# A nanobody interface on a Cyclonatronum copper chaperone

The target is a copper chaperone from Cyclonatronum, or possibly one domain of it. The site consists mainly of β-strands and neighboring loops, where hydrophobic side chains lie among acidic ones.

Target sequence: MEDTINIRVEGMTCDGCSSRLKKQLEKHPQIQKAEVDHVNGIAMIAGEVTEAMVAEIVEATGFTYKGPDVVN

Starting nanobody (VHH): QVQLQESGGGLVMTGGSLRLSCAVSGRTLYRYDIAWFRQAPGKEREFVSGMNWFLGITYSADSVKDRFTISRDKTKNTVYLQMNSLKPEDTAVYYCAAARNYRRSRLGDRNYYAYWGQGTQVTVSS

A model of the two together, with the target as the first chain:
């Protein structure tokens, strides 16, 4: 069963940044789909994924992982 | 909170098509799952089709998956149900429902959804 992870990301300034991060996330074989919104600094990732996995990809892409986007 | 308004129901002949709309207001939909349910007279409300708004991932009940398509228009905060090849057994009140997703989507479970519209009647005649 697939889960979604919602995250916050800093350092994205344009649509090109959103597309680059989405592309890098979707290259991972355990990621089914990702969407990235650079305006709000958020992304949602579906698949067999962990926070650590997604954080590593975000940092490797050149952006800053700012933790899960949780509602309390 | 989230407010839902269905429209587009009506009377149609067997084999015809209808498109239902669900206008959503109150909040942005980025963290929401949206679904269509239906209830025929004397039956329980059943899942028809649903989607994760942001990702665009969809699921439909087996009974309708080759005839009904859920979609969205982000600029209008609106979810659609395109219903083709309609049959008399599709006659029901159709409800739009919404749930904030936190980690796992349970698109087919009516108890997952916290917000419901008033419903729109679809009647398919022979």
């Amino acid at each position: 069963m697939e889960d979604t992870i919602n995250i916050r990301v800093e350092g994205m300034t344009c649509d090109g940044c959103s597309s680059r991060l989405k592309k890098q996330l979707e290259k991972h074989p355990q990621i089914q789909k990702a969407e990235v919104d650079h305006v709000n600094g958020i992304a949602m990732i579906a698949g067999e994924v962990t926070e650590a996995m997604v954080a590593e990809i975000v940092e490797a892409t050149g952006f800053t992982y700012k933790g899960p986007d949780v509602v309390n | 909170q989230v407010q839902l308004q269905e429209s587009g129901g009506g009377l149609v002949m067997t084999g015809g098509s209808l498109r239902l709309s669900c206008a959503v207001s109150g909040r942005t939909l980025y963290r929401y799952d949206i679904a269509w349910f239906r209830q025929a007279p004397g039956k329980e409300r059943e899942f028809v089709s649903g989607m994760n708004w942001f990702l665009g991932i969809t699921y439909s009940a087996d009974s309708v998956k080759d005839r009904f398509t859920i979609s969205r228009d982000k600029t209008k905060n609106t979810v659609y149900l395109q219903m083709n090849s309609l049959k008399p057994e599709d006659t029901a009140v159709y409800y739009c429902a919404a749930a904030r997703n936190y980690r796992r989507s349970r698109l087919g479970d009516r108890n997952y959804y916290a917000y419901w519209g008033q419903g729109t009647q679809v009647t398919v005649s022979s």

All structures and binding outcomes here are predicted rather than measured. Numbering is sequential along each chain and follows no antibody scheme. Each variant is made from, and compared with, the best design so far, called the template.

## CDR1, CDR2 and the strand face

Variant 1, Y30L+L55G, is predicted to weaken binding greatly. In the template, CDR1 residue Y30 rests on target I42 and hydrogen-bonds to D69, while CDR2 residue L55 covers target K33, A34, E35 and M44. The variant has no reliable pose; lost packing at either position could contribute.

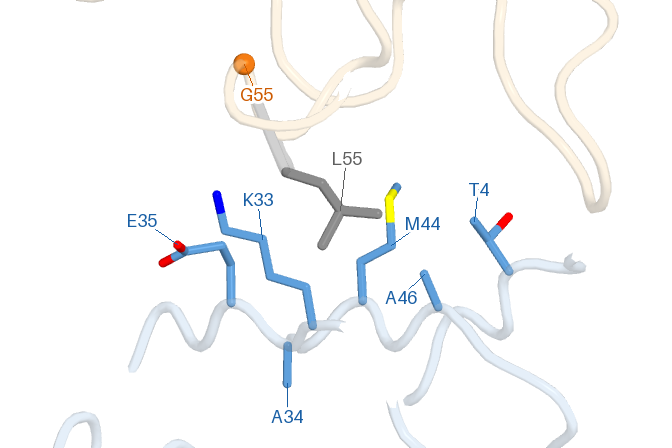
L55G, overlaid on the template's pose near target K33, E35 and M44, with the old side chain gray, the new residue orange and target residues blue. These views use one predicted model apiece and draw its polar contacts as dashes; the discussion ignores those that don't recur across predictions.

Following L55I+R100Y, variant 2 shows severely impaired binding in the model. The changes move the branch point of side chain 55 and replace a CDR3 arginine that touches target V71. No dependable complex emerges to show which matters more.

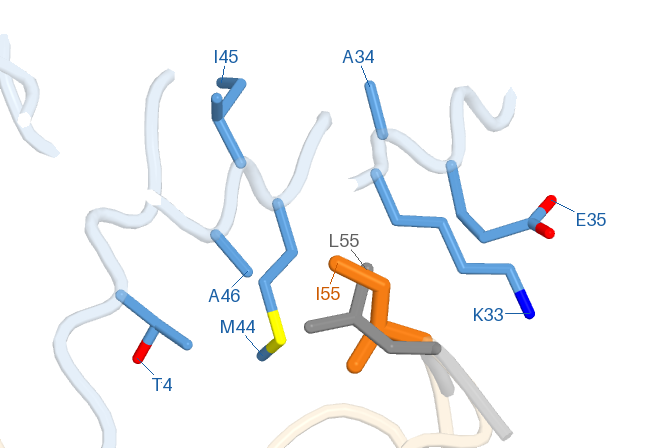
L55I beside target K33, A34, E35 and M44.

With I57T, variant 3, the binder's predicted hold loosens. Binder I57 lies against target K33, and the smaller, polar threonine may cover that lysine less well, although the new pose is uncertain.

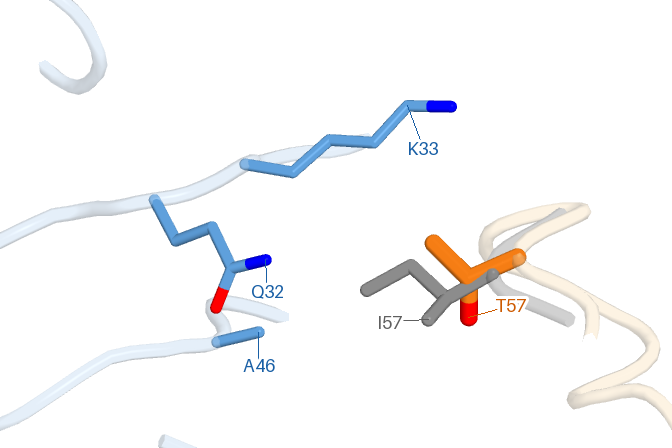
I57T near target Q32, K33 and A46.

Variant 4, Y30I+F54M, strengthens predicted binding and becomes the template. Binder I30 gives up the hydrogen bond to target D69 but touches D37 as well as I42. Binder M54 keeps target E35, D37 and M44 and exchanges A43 for V36 and I42, suggesting that a flexible chain fits this surface better than a ring. Binder R31 also settles against target I42 and D69. Neither change can be credited alone.

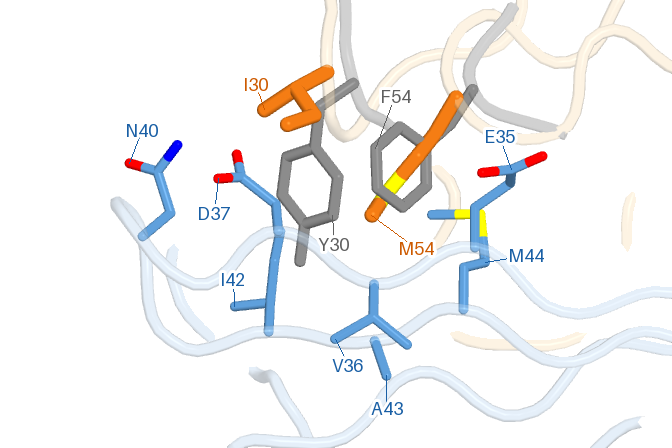
Y30I+F54M with target E35, V36, D37, I42 and M44.

## The acidic borders and the CDR3 contact strand

Following R31Y+R104A, variant 5 binds far less well in the prediction and cannot be placed reliably. Both template arginines form salt bridges, R31 with target D69 and R104 with target D3, and neither replacement supplies a charge.

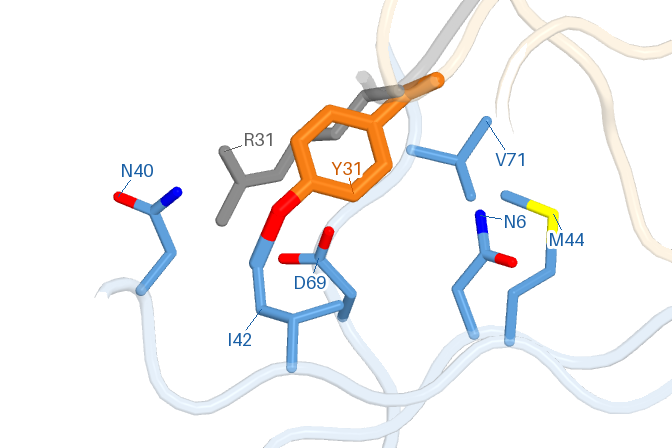
R31Y near target I42, D69 and V71.

With N101K+R104S, variant 6, the modelled hold loosens sharply. Binder K101 retains hydrogen bonds to target T4 and, through its backbone, N6, but S104 has no lasting contact. Loss of the bridge to target D3 is a plausible cause, which a new charge at 101 does not offset.

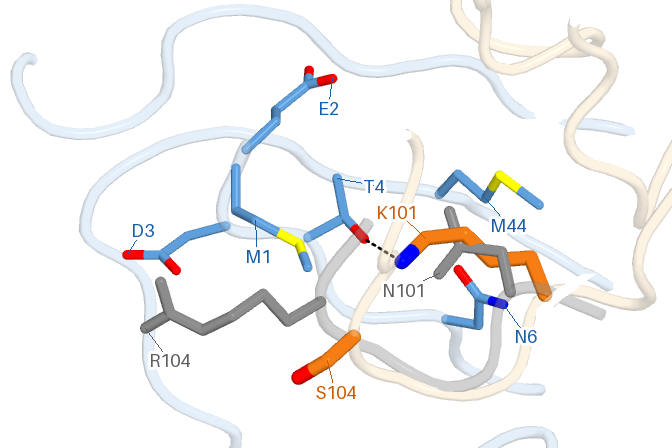
N101K+R104S with target D3, T4, N6 and M44.

Variant 7, R31I+L55I, greatly weakens computed binding and leaves the pose unresolved. Isoleucine cannot reproduce the bridge from binder R31 to target D69, and at 55 it may fit differently against target K33 and M44.

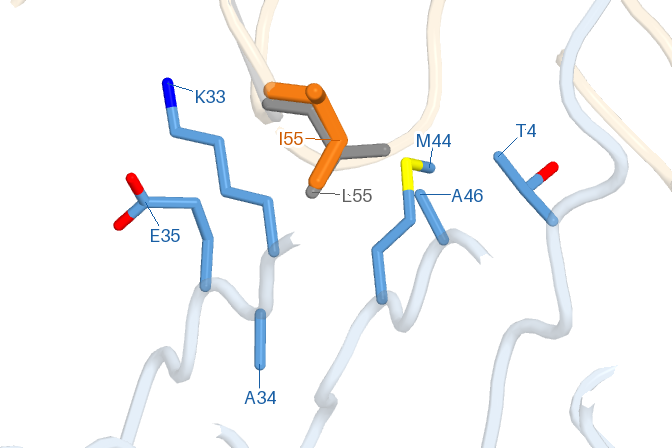
L55I near target K33, E35 and M44.

Following R31K+R104L, variant 8 shows impaired predicted binding. Binder K31 preserves the bridge to target D69, whereas L104 offers target D3 only a backbone hydrogen bond. Keeping one bridge may explain why the decline is milder than in variant 5.

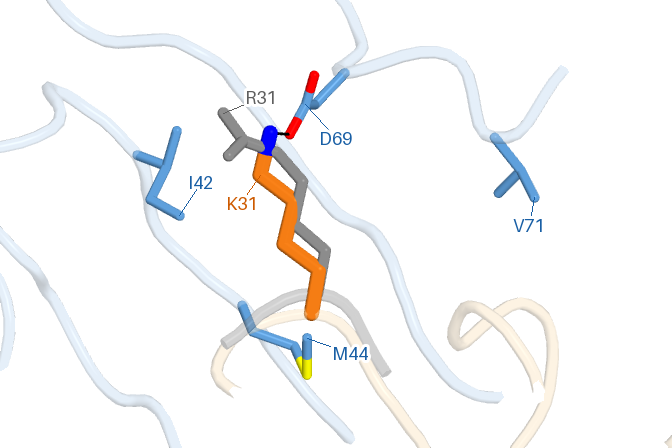
R31K beside target I42, D69 and V71.

With R103Y, variant 9, the predicted hold becomes much looser. Binder R103 pairs its backbone with that of target T4, while Y103 only grazes T4 and N6. Binder R100 and Y102 also lose hydrogen bonds, so the ring appears to disturb the seating of the loop.

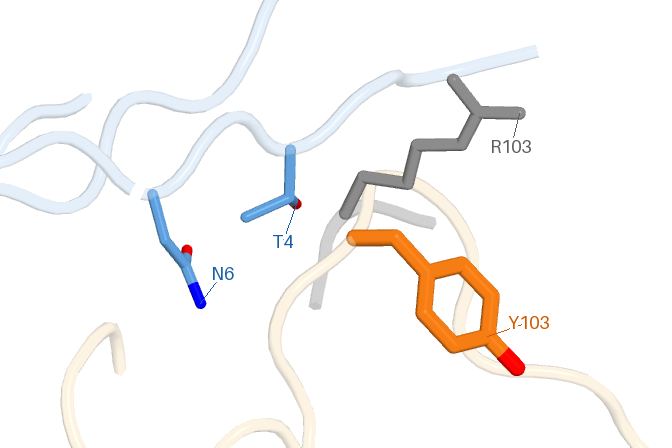
R103Y beside target T4 and N6.

Variant 10, I30Y+R103T, is expected to weaken binding severely. It restores the starting tyrosine where I30 meets target D37 and I42, and places a β-branched residue where CDR3 pairs with target T4. The pose is too uncertain to explain the loss.

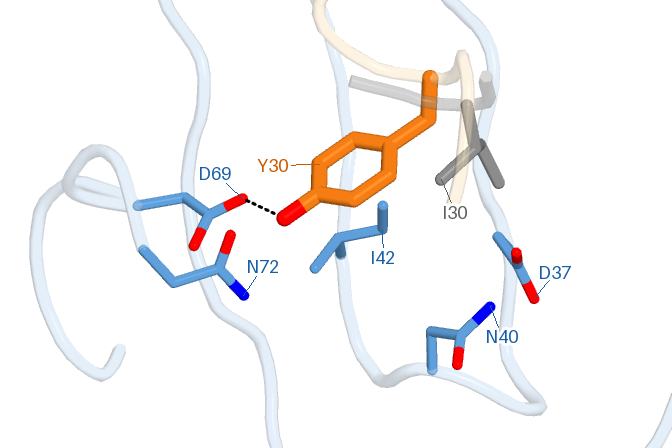
I30Y near target D37, I42 and D69.

Following R103N+S105Q, variant 11 shows much poorer modelled binding. Binder N103 reaches target I5 and N6 but loses the backbone pairing with T4, and Q105 loses the pairing of S105 with target E2. The new contacts seem a poor substitute for main-chain hydrogen bonds.

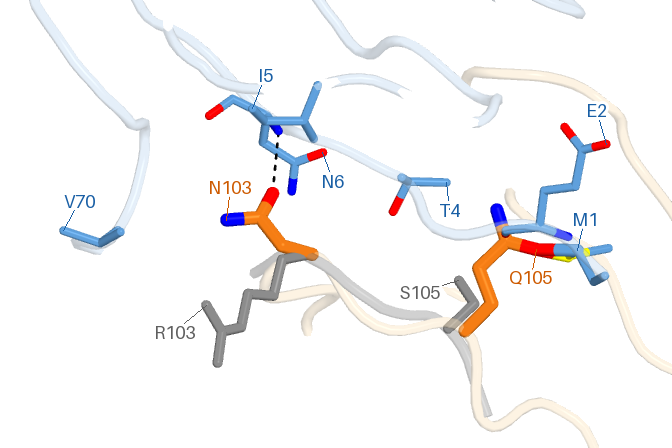
R103N+S105Q with target E2, T4, I5 and N6.

## Around target M44 and the C-terminal loop

With I30R+L55Y, variant 12, the computed hold loosens greatly, and no credible pose remains. Binder I30 and L55 lie against target I42 and M44, respectively, where a charged chain or a bulky ring may be hard to accommodate.

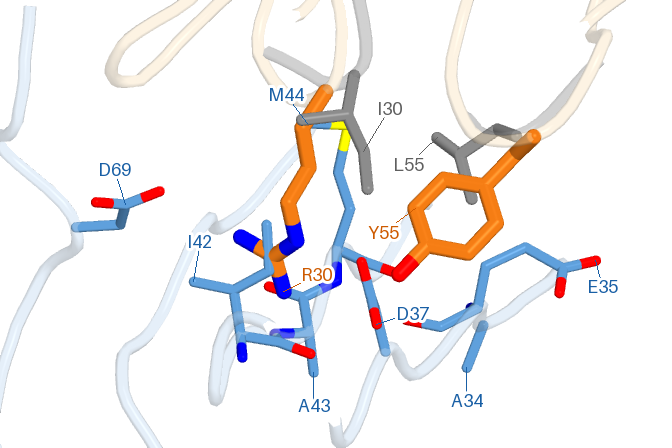
I30R+L55Y, overlaid on the template's pose near target E35, D37, I42 and M44.

Variant 13, R31Q+Y102W, sharply weakens predicted binding. Glutamine lacks the charge that pairs with target D69, and tryptophan enlarges a residue that touches target V70 and hydrogen-bonds to N6 and N72. The new contacts cannot be assigned with confidence.

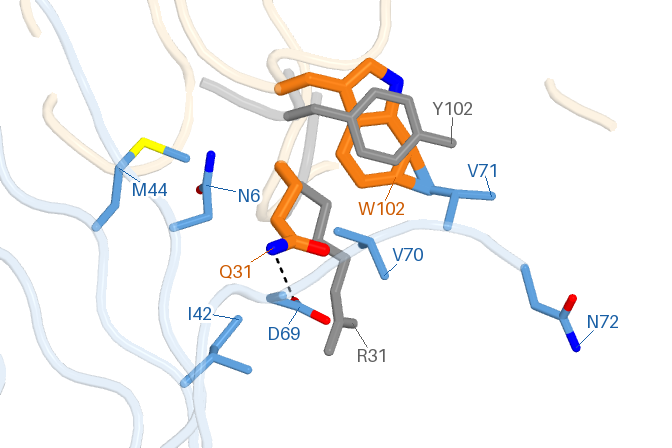
R31Q+Y102W with target N6, D69, V70 and N72.

Following I57T+N101V, variant 14 shows improved predicted binding and becomes the template. Binder V101 trades side-chain hydrogen bonds to target T4 and N6 for packing against N6 and M44. New backbone pairings join binder Y102 to target D69 and binder R103 to target N6. Binder T57 scarcely reaches target K33, and I57T alone was unfavorable on the starting template, so valine is the likelier source of the gain.

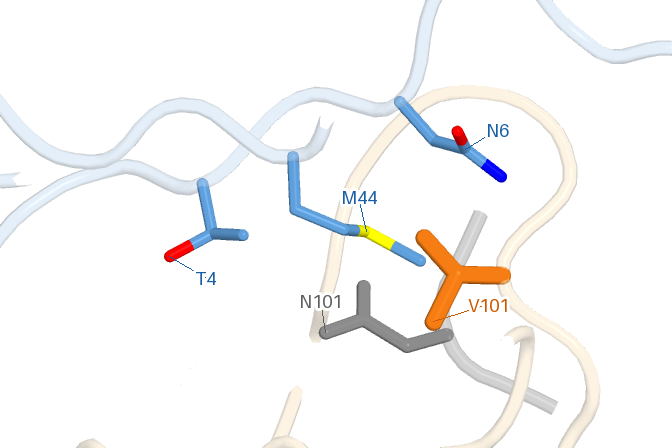
N101V beside target T4, N6 and M44.

With Y102G, variant 15, the modelled hold tightens, and the change is carried forward. Glycine gives up the backbone pairing with target D69 and most contact with V70, while binder R100 gains contact with target V71 but approaches the like-charged R8. These contacts do not readily explain the gain; greater backbone freedom may help the loop settle.

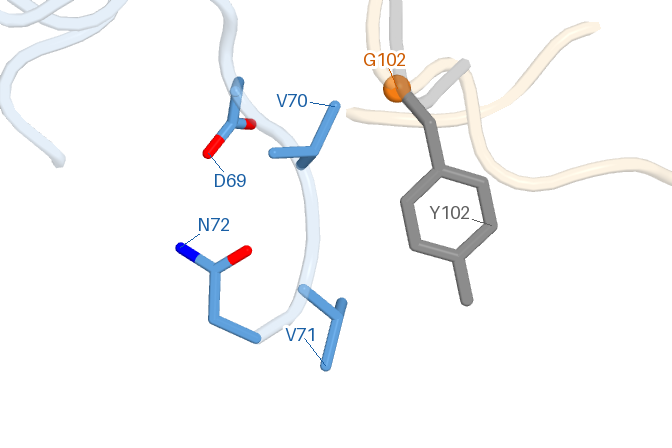
Y102G near target D69, V70, V71 and N72.

## Target E51 and the N-terminal edge

Variant 16, G102S+R103S, is predicted to weaken binding greatly. In this template, R103 forms a salt bridge with target E51, on a helix, and leans on P68. Binder S103 keeps only the backbone pairing with target N6, and new backbone bonds from S102 to target D69 and V70 apparently do not compensate.

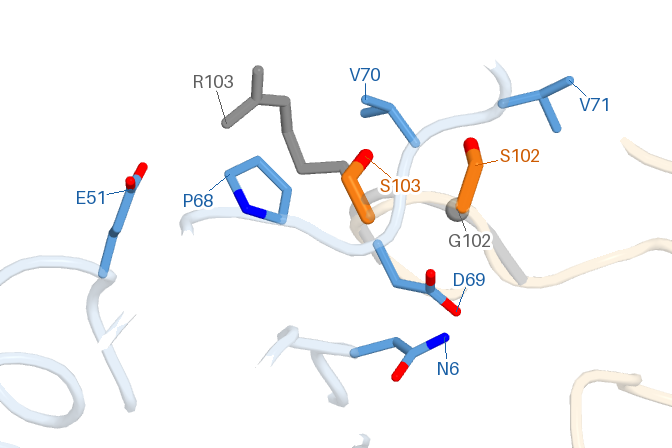
G102S+R103S with target N6, E51, P68, D69 and V70.

Following Y59W, variant 17 shows essentially unchanged predicted binding, and the template is retained. Position 59 loses its contact with target M1, while binder R104 gains packing against target D3. The M1 contact appears peripheral.

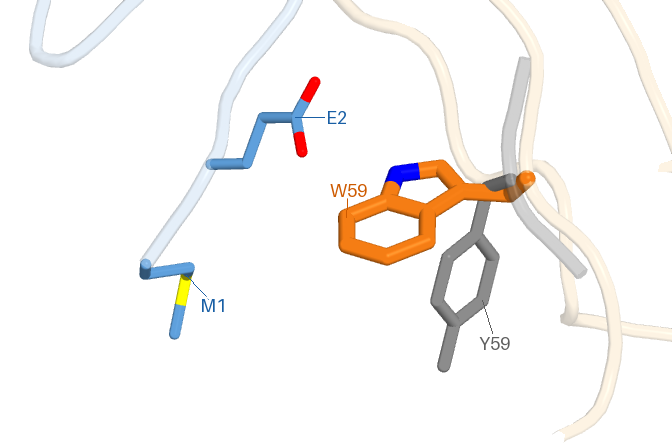
Y59W near target M1 and E2.

With V101L+R103M, variant 18, the expected hold loosens sharply. Binder L101 keeps the contacts of valine, and M103 still pairs with target N6 and touches E51 and P68. The salt bridge is the evident loss, which suggests that charge matters at 103, although a cost from the larger leucine is not excluded.

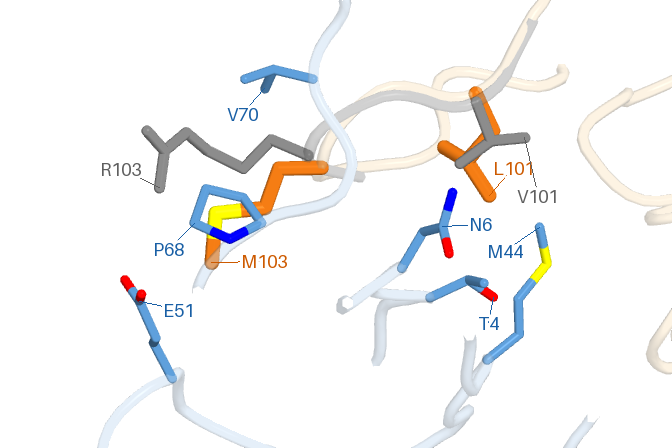
V101L+R103M with target N6, M44, E51 and P68.

Variant 19, L55I+R104H, greatly weakens modelled binding. Binder I55 keeps the contacts of leucine and adds target I45 and A46, while H104 stays against target I5 but loses the bridge to D3. Histidine is mostly uncharged at neutral pH, which could account for the decline, but L55I may contribute.

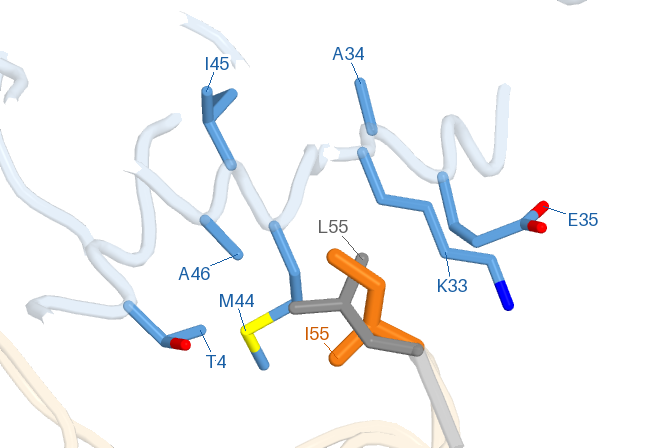
L55I among target K33, M44, I45 and A46.

## The assembled interface

The best design is variant 15, which carries Y30I+F54M+I57T+N101V+Y102G and is predicted to bind far better than the start, with a confidently modelled interface.

Final sequence: QVQLQESGGGLVMTGGSLRLSCAVSGRTLIRYDIAWFRQAPGKEREFVSGMNWMLGTTYSADSVKDRFTISRDKTKNTVYLQMNSLKPEDTAVYYCAAARVGRRSRLGDRNYYAYWGQGTQVTVSS

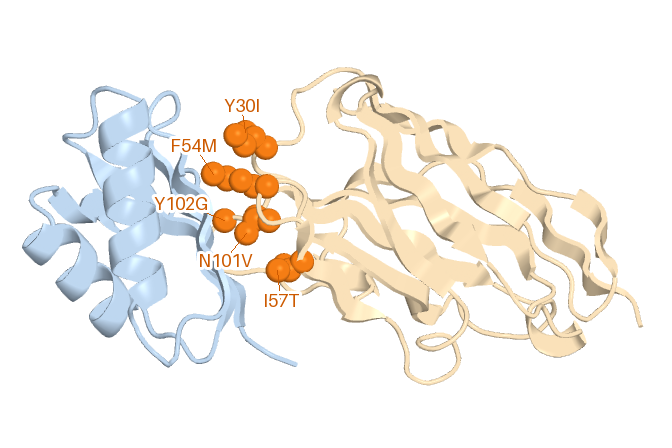
The final complex, with the target pale blue, the binder pale orange and side chains that differ from the start as orange spheres.

The predictions favor medium-sized, nonaromatic hydrophobic side chains over the target's strands: binder I30 against target D37, and binder M54, L55 and V101 around target M44. Around them, they favor arginines facing target acids, with binder R31 and R100 at D69, R103 at E51 and R104 at D3. The CDR3 backbone pairs with target N6 and T4 through positions 103 and 105. Glycine is preferred to tyrosine at 102, and position 59 accepts either tyrosine or tryptophan.

The predictions disfavor removing the charge at binder positions 31, 103 or 104 and replacing L55, although among these only R103Y is tested alone. Additional contacts elsewhere are not predicted to rescue any variant that loses the salt bridge to target D3 or E51.